# Antibody changes at a thioredoxin interface

The target is thioredoxin from Candidatus Woesearchaeota.

Target sequence: MITYLTKENFVSEVNKSDIPVLIDFWASWCMPCLMMAPVFEDVAKEYDGRLKFVKLSTEEMPEMASAYGVQSIPSLVLVHKNREIERLVGYMPKPVFKASIEQLIKKHPEIFKK

Starting antibody Fv, numbered sequentially along each chain: VH: QVQLQESGAELVRPGASVKLSCKASGYIVTVYKINWVKQRPGQGLEWIGNILSLSGKTNYNQKFKDKATLTVDKSSNTAYIQLSSPTSEDSAVYYCTRQVDYRVYWGQGTTLTVSA VL: DIQLTQSPALMSASPGEKVTMTCSASSSILAVYWYQQKPRSSPKPWIYLTSNLASGVPARFSGSGSGTSYSLTISSMEAEDAATYYCQQSYGRLWTFGGGTKLELK

Predicted starting complex, target first:
């Protein structure tokens, strides 16, 4: 199940997460974001327990999107211990998205310990 | 599964403001958008506007900007459409839809009849 | 605003016949949704994001298209498929519906 971030749950879901968090910045008017959503959900199941998949609406929370310097959507921002590690920008089909996640894991072994 | 419970059929006189409701139940994601759609008897679907669940920001079809007012009560997961100064042209079925990402759920519709 | 034009407005098909209806956009869009509506019922989600069947939709239905041209196809007409079909898009912050295609059993 994908968590949708709010001002009320952001700290507990992101800042206090024991595992890295991948934040999908999206909007309901953004068709590439809507096309990415089922891919994001599907891949999230494969990384349960290793990488937390969450979503942040730029329509509802533009201030938080701005704080992350998000200038285009969809943007997928990898966060760990209150720091941005990397980001992926734009729609990706499932094979490309999985390959990109595997590269992030390979590049940052300390935050994906297992 | 999401279920949408809409207010019941309404019969109103011209000029009497009317407010229709759309309550979500079941499995609830709190970040969503409600779209309202009008359908007159024997006619197609006409988009009225939408409202965001958290901020309450709205977008209106220009045709309905002076007719419809959309609100949301996030504590009760209920959205409302208020129709000002109804006329017979406003007699229709009004649907609420709940949009969560690419998923769209439709209510059964509320029939509004504005008497002559 | 993007306008959607559905063709034909009215069509009929015999059982077993292949049915194709179209949805044309006034400018390029990325995807459409399709809805099936029967008399005295709300529209039902039928196809989402151009080609994905909604839950419970028979496999004889398919959707395709890109840019300004989209279609809904029924590989073999059945009596229960008689209904009005609407396409819809959400480019920008607005929704637009096509005028509908009424499909009747011949």

All structures and outcomes here come from computed predictions, not from measured affinities.

## CDR-H2 and CDR-L3

The first trial changes heavy Leu52 to Phe and Ser55 to Thr in CDR-H2. Leu52 rests against target Glu59 and Glu60, and Ser55 hydrogen-bonds to Glu60. Does the variant gain or lose affinity?

It loses much predicted affinity, so the start remains the parent sequence. Phe52 keeps both neighbours, while Thr55 retains only its backbone hydrogen bond. These small differences do not explain the drop.

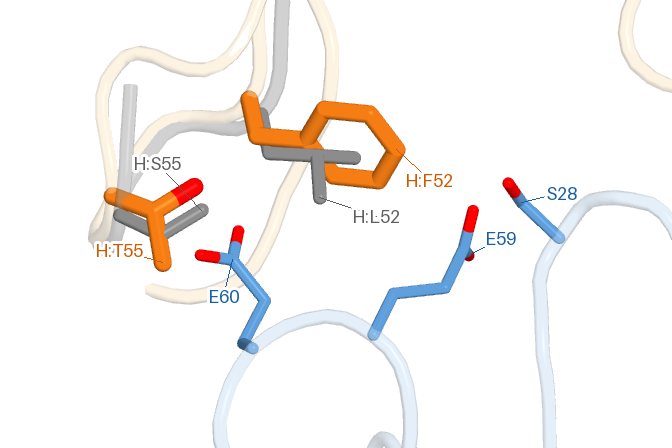
Heavy Leu52 to Phe and Ser55 to Thr near target Glu59 and Glu60, with old side chains gray, new ones orange and target residues blue. In every panel, a dashed line is a polar contact in that particular model; the description keeps to bonds found in a majority of the models.

In CDR-L3, light Ser90 grazes target Trp29, Met31 and Leu34, and light Gly92 grazes Trp29. Should Ser90 to Met with Gly92 to Thr be avoided?

No, the pair boosts predicted binding and enters the parent sequence. Met90 settles against Leu34, while Thr92 finds no steady contact. The longer nonpolar side chain may suit this hydrophobic helix.

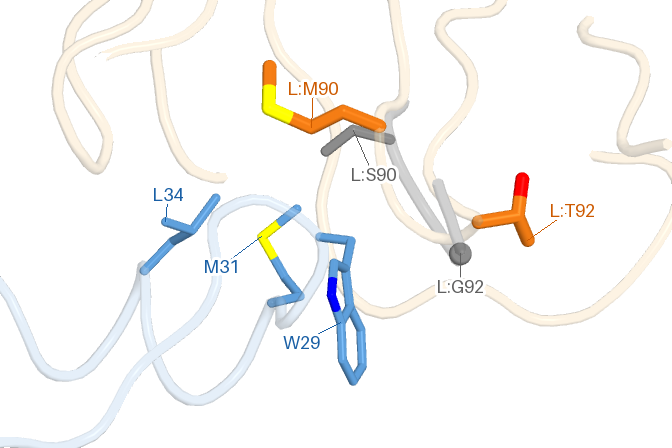
Light Ser90 to Met and Gly92 to Thr near target Trp29, Met31 and Leu34.

Heavy Leu52 lies against target Glu59 and Glu60, and heavy Gln99 in CDR-H3 brushes target Ser28 and Leu34. After Leu52 to Arg and Gln99 to Tyr, does the antibody bind more or less avidly?

Far less avidly, the model suggests. Arg52 forms a salt bridge with Glu59 and Tyr99 hydrogen-bonds to Ser28's backbone, but heavy Leu54 leaves target Thr6. The added bulk may cost more than the new bonds repay.

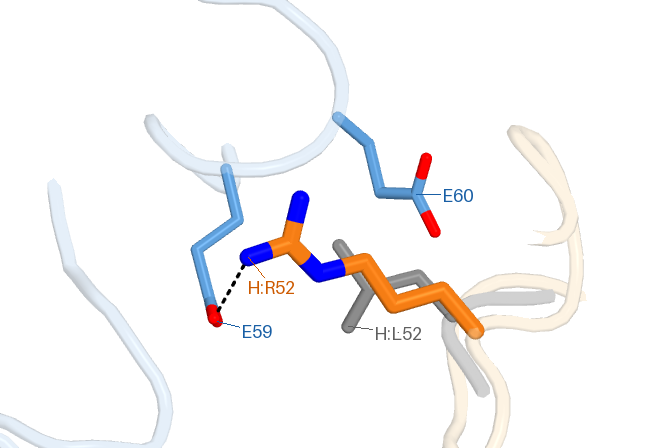
Heavy Leu52 to Arg near target Glu59 and Glu60.

## CDR-H3 and the light chain

Heavy Arg103 forms a salt bridge with target Glu41, and light Leu49 in CDR-L2 covers target Leu34, Met35 and Pro38. Is Arg103 to Lys with Leu49 to Gln an upgrade?

No, a predicted downgrade. Lys103 loses the bridge, and Gln49 hydrogen-bonds to Leu34's backbone but gives up Pro38. Either the lost charge pair or the reduced nonpolar cover could be responsible.

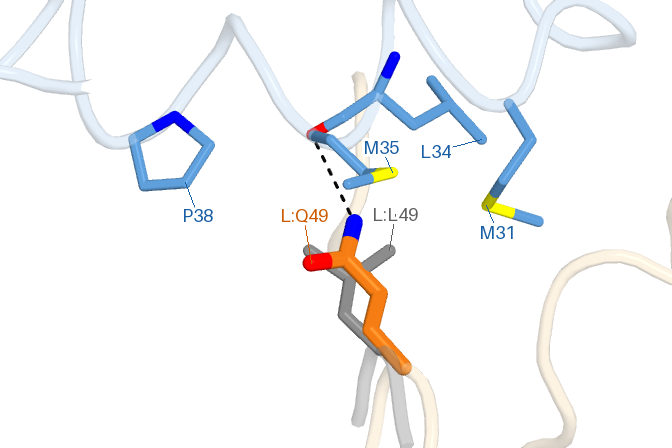
Light Leu49 to Gln near target Leu34, Met35 and Pro38.

Light Tyr91 skims target Trp29 and Met31, and light Arg93 leans on Trp29. Suppose both were changed to Asn. What would happen to binding?

It would likely improve, by this prediction, and both changes join the parent sequence. Local contacts stay the same, but heavy Asp101 gains contact with target Trp26 and Ala37. Smaller CDR-L3 side chains may let the antibody seat better.

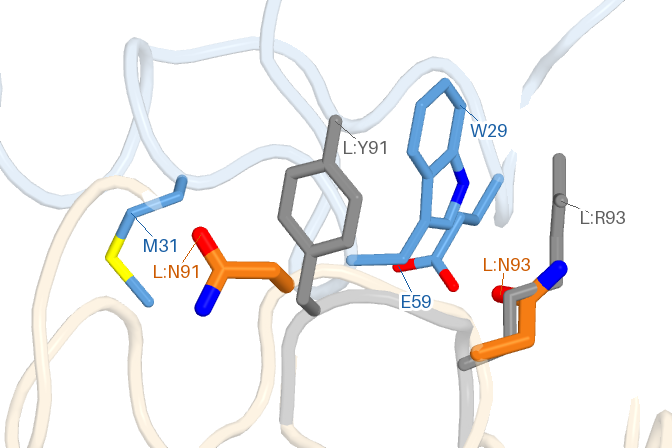
Light Tyr91 to Asn and Arg93 to Asn near target Trp29 and Met31.

## CDR-H1 and the light chain

Heavy Val29 in CDR-H1 touches target Tyr4, and light Asn93 touches target Trp29. Would Val29 to Tyr with Asn93 to Ile bind any differently from the parent sequence?

No, essentially no differently in the model, and the parent sequence stays. Each replacement keeps its aromatic partner, suggesting that both positions tolerate varied side chains.

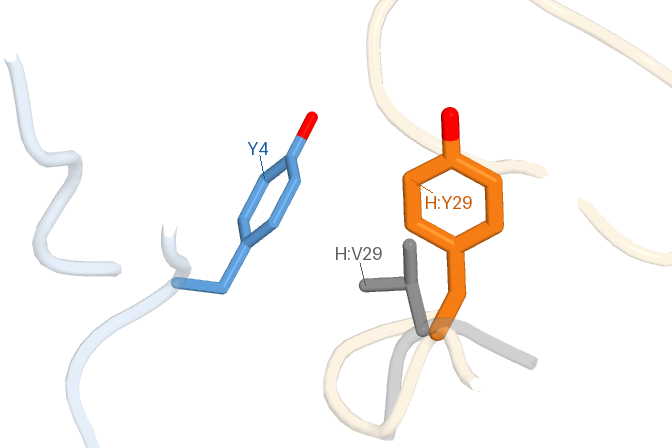
Heavy Val29 to Tyr near target Tyr4.

Heavy Arg103 pairs with target Glu41, and light Leu30 in CDR-L1 sits against target Met31 and Pro32. Does Arg103 to Lys with Leu30 to Ile gain or lose affinity?

It loses predicted affinity. Ile30 preserves its contacts, though neighbouring light Ala31 slips off Met31. Lys103 again fails to form the bridge, so arginine's longer reach and broader charged group probably matter.

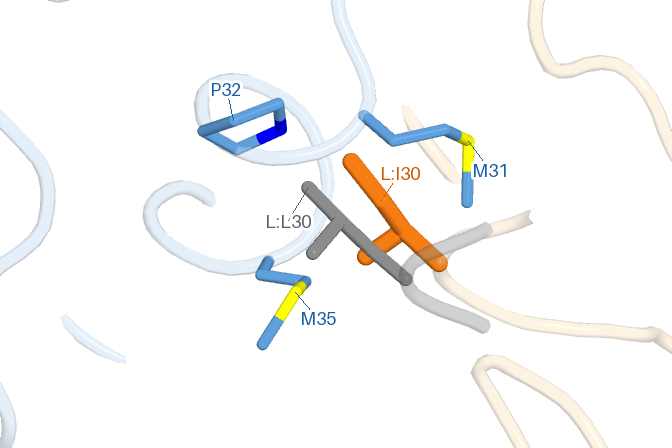
Light Leu30 to Ile near target Met31 and Pro32.

Heavy Val31 rests on target Tyr4, and light Tyr33 just reaches target Met31. Should changing both to Glu be avoided?

Yes, predicted binding drops. Heavy Glu31 keeps Tyr4 and hydrogen-bonds to target Ser57, but also meets target Glu60, where like charges may repel. Light Glu33 adds no contact.

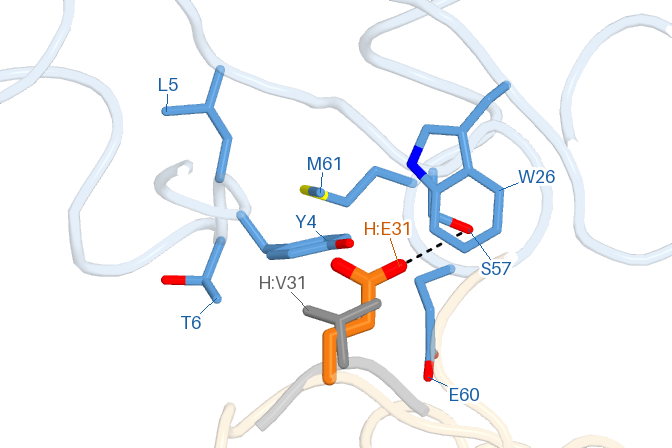
Heavy Val31 to Glu near target Tyr4, Ser57 and Glu60.

## CDR-H3 and the surrounding loops

Heavy Asp101 hydrogen-bonds to target Tyr4, forms a salt bridge with Lys55 and touches Trp26 and Ala37. Heavy Tyr102 lies along target Leu34, Ala37 and Pro38 and hydrogen-bonds to Glu41. After Asp101 to Tyr and Tyr102 to Asp, is binding more or less avid?

Much less avid, according to the prediction. Tyr101 hydrogen-bonds to target Asp24 and Cys33's backbone but loses the Tyr4 bond and Lys55 bridge. Asp102 abandons Pro38 and Glu41, and heavy Arg103's bridge disappears too. The swap apparently dismantles a matched polar network.

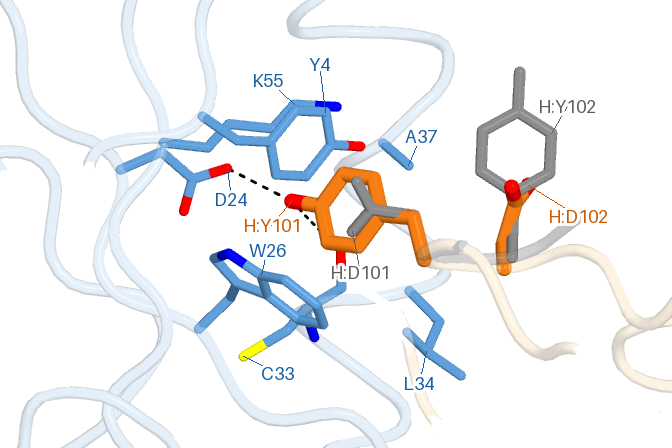
Heavy Asp101 to Tyr and Tyr102 to Asp near target Tyr4, Trp26, Ala37 and Lys55.

Heavy Val29 contacts target Tyr4, while light Thr92 skims target Trp29. Is Val29 to Ser with Thr92 to Gly an upgrade?

No, more of a predicted sidegrade, and it is not kept. Ser29 loosens from Tyr4, while Gly92 makes a backbone-to-backbone hydrogen bond with Trp29. Unless these effects cancel, neither side chain matters much, which hints that light Met90 drove the earlier gain.

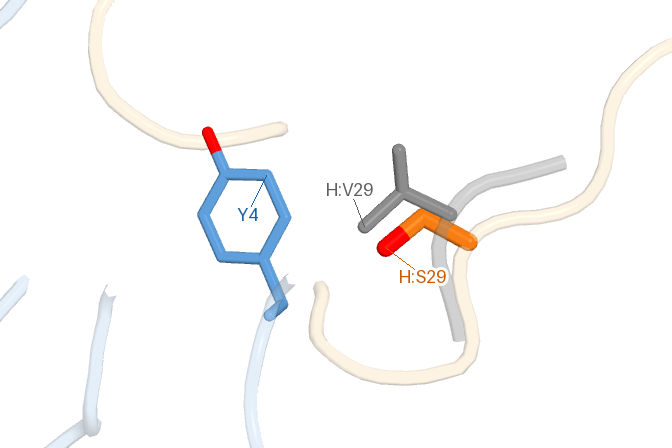
Heavy Val29 to Ser near target Tyr4.

Heavy Asp101 bonds with target Tyr4 and Lys55 but sits near the like-charged Glu41, and light Ala31 touches target Met31. Suppose Asp101 became Met and Ala31 became Leu. What would happen to binding?

It is predicted to weaken greatly. Met101 still touches target Tyr4, Trp26 and Ala37, but without the hydrogen bond or salt bridge. Light Leu31 reaches target Met35, which light Leu49 loses. Nonpolar contact seems a poor substitute for the aspartate's bonds.

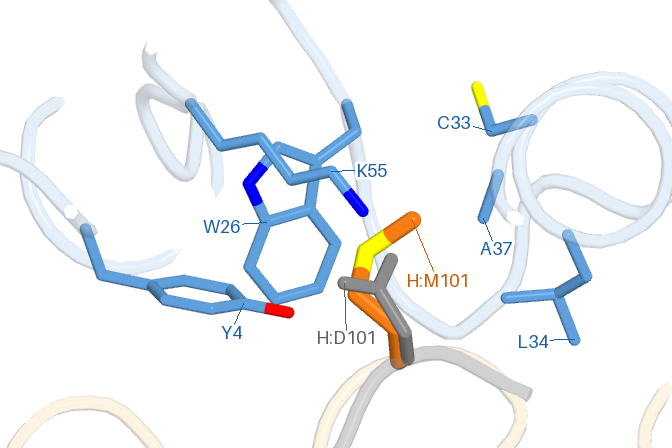
Heavy Asp101 to Met near target Tyr4, Trp26, Ala37 and Lys55.

## CDR-H1, CDR-H2 and the light chain

Heavy Ser55 hydrogen-bonds to target Glu60, and light Thr92 brushes target Trp29. Would Ser55 to Leu with Thr92 to Arg bind any differently?

No, predicted binding is about the same, and the parent sequence stands. Leu55 lies against Glu60 and keeps the backbone bond, while Arg92 bonds to Trp29 backbone to backbone. The serine's hydroxyl looks dispensable, casting suspicion on Phe52 in the first trial.

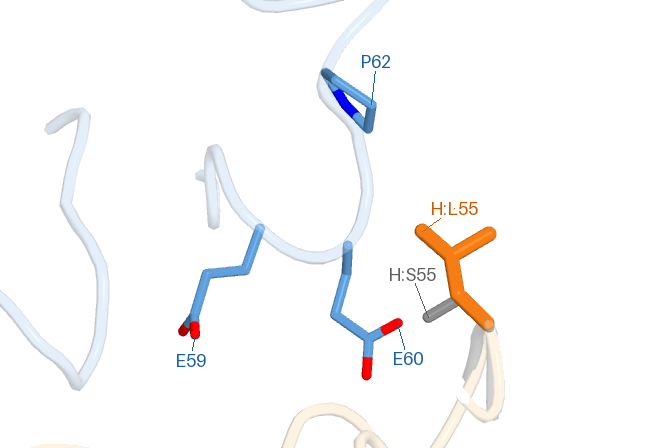
Heavy Ser55 to Leu near target Glu59 and Glu60.

Heavy Val31 sits against target Tyr4, and light Asn91 grazes target Trp29 and Met31. Does Val31 to Ala with Asn91 to Tyr gain or lose affinity?

It loses a great deal of predicted affinity. Ala31 only skims target Tyr4 and Trp26, and Tyr91 only skims Met31. Alanine may leave a gap, and the returning tyrosine may undo an earlier gain.

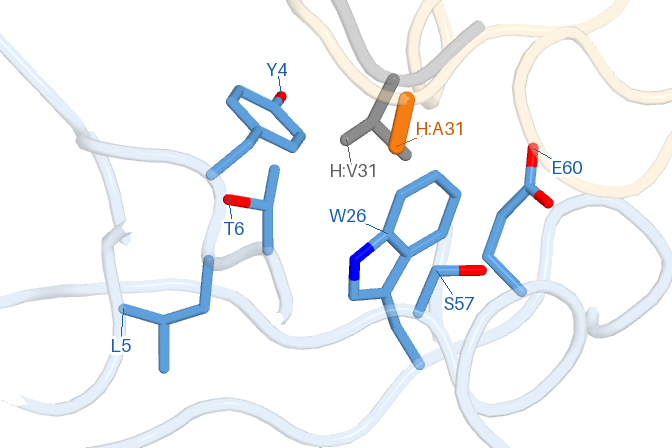
Heavy Val31 to Ala near target Tyr4 and Trp26.

In CDR-H1, heavy Tyr32 brushes target Glu60, while heavy Lys33 hydrogen-bonds to target Ser28 and forms a salt bridge with Glu59. Should Tyr32 to Asn with Lys33 to Trp be avoided?

No, predicted binding improves, and this becomes the parent sequence. Trp33 hydrogen-bonds to Glu59, and Asn32 has no steady contact. Heavy Thr30 now meets target Tyr4 and Trp26, heavy Val31 moves from Tyr4 to Glu60, and heavy Leu52 draws away from both glutamates. The loop's new fit may outweigh the lost bridge.

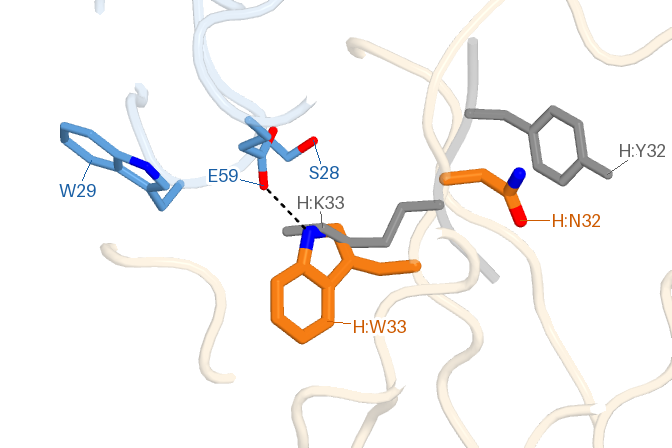
Heavy Tyr32 to Asn and Lys33 to Trp near target Ser28, Trp29 and Glu59.

Heavy Leu52 now only grazes target Glu59, while light Leu49 covers target Leu34, Met35 and Pro38. After Leu52 to Ile and Leu49 to Asn, does the antibody bind more or less avidly?

Far less avidly, the model indicates. Like glutamine before it, Asn49 bonds to Leu34's backbone and loses Pro38, suggesting that this patch prefers nonpolar cover. Ile52 still grazes Glu59, but heavy Trp33's hydrogen bond switches to target Ser28, so both changes may contribute.

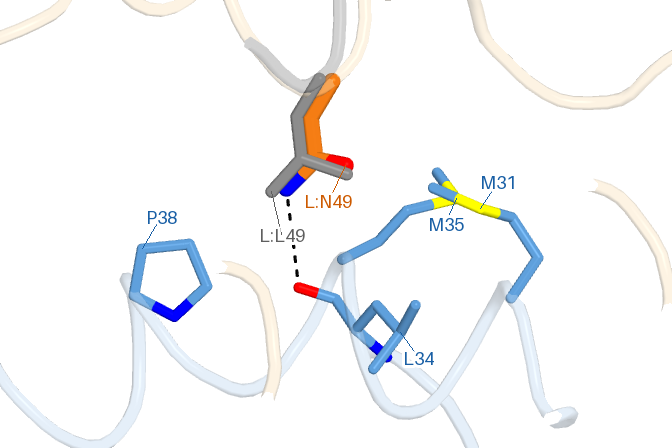
Light Leu49 to Asn near target Leu34, Met35 and Pro38.

## CDR-H3 and CDR-L3

Heavy Tyr102 spans the target helix from Leu34 to Glu41, and light Asn91 skims target Met31. Is Tyr102 to Val with Asn91 to Trp an upgrade?

No, a steep predicted downgrade. The model cannot place the antibody reliably, so the new contacts are unknown. Valine lacks tyrosine's reach and hydroxyl, and tryptophan may crowd CDR-L3.

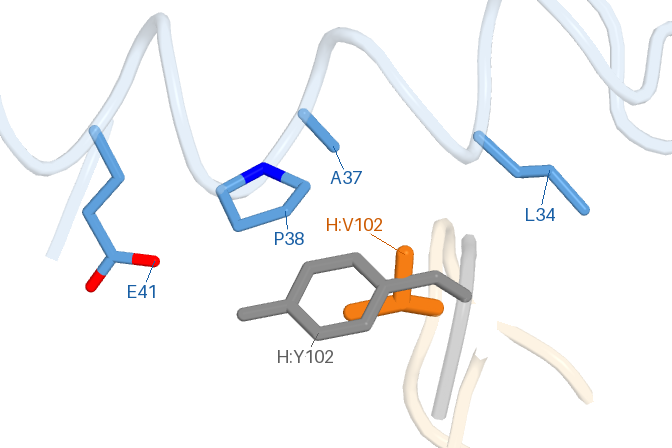
Heavy Tyr102 to Val near target Leu34, Ala37, Pro38 and Glu41.

Heavy Asp101 bonds with target Tyr4 and Lys55, and light Met90 now rests against target Met31. Suppose Asp101 became Tyr and Met90 became Arg. What would happen to binding?

The model expects it to weaken sharply and finds no trustworthy arrangement for the complex. Losing the aspartate's bonds and putting charge against a nonpolar patch are both plausible causes.

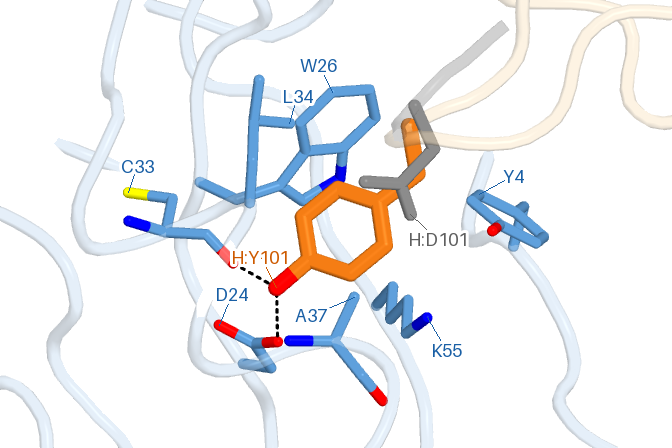
Heavy Asp101 to Tyr near target Tyr4, Trp26 and Lys55.

## What this target wants

The best design carries heavy Asn32 and Trp33 with light Met90, Asn91, Thr92 and Asn93. Its modelled interface is confident, and it is predicted to bind far better than the start.

Final sequence: VH: QVQLQESGAELVRPGASVKLSCKASGYIVTVNWINWVKQRPGQGLEWIGNILSLSGKTNYNQKFKDKATLTVDKSSNTAYIQLSSPTSEDSAVYYCTRQVDYRVYWGQGTTLTVSA VL: DIQLTQSPALMSASPGEKVTMTCSASSSILAVYWYQQKPRSSPKPWIYLTSNLASGVPARFSGSGSGTSYSLTISSMEAEDAATYYCQQMNTNLWTFGGGTKLELK

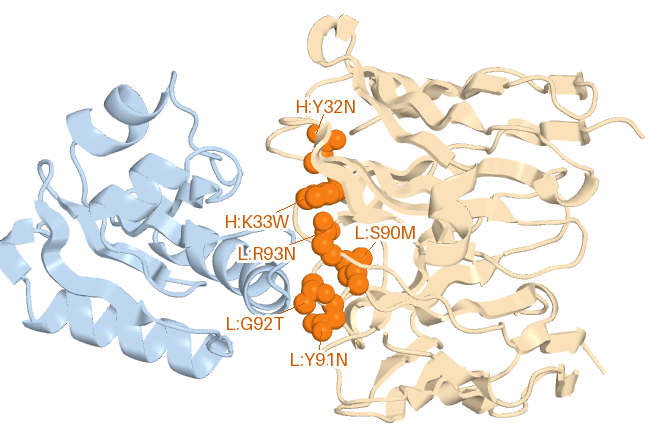
The whole final complex, with the target pale blue, the antibody pale orange and side chains that differ from the start as orange spheres.

Although every change was tested in a pair, the predictions consistently favor an intact CDR-H3: heavy Asp101 for target Tyr4 and Lys55, Tyr102 along the helix, and Arg103 for Glu41. They favor nonpolar light Leu30, Leu49 and Met90 over the target's Met31 to Pro38 stretch, and heavy Val31 and Trp33, alongside Asn32, near target Glu59 and Glu60. Heavy positions 29 and 55 and light positions 92 and 93 appear tolerant.

The predictions disfavor polar amides at light 49, aromatic bulk at light 91, lysine at heavy 103, and the replacements tried for heavy Val31 and Leu52. A new hydrogen bond or salt bridge is no guarantee of better predicted binding, especially when it costs an existing contact.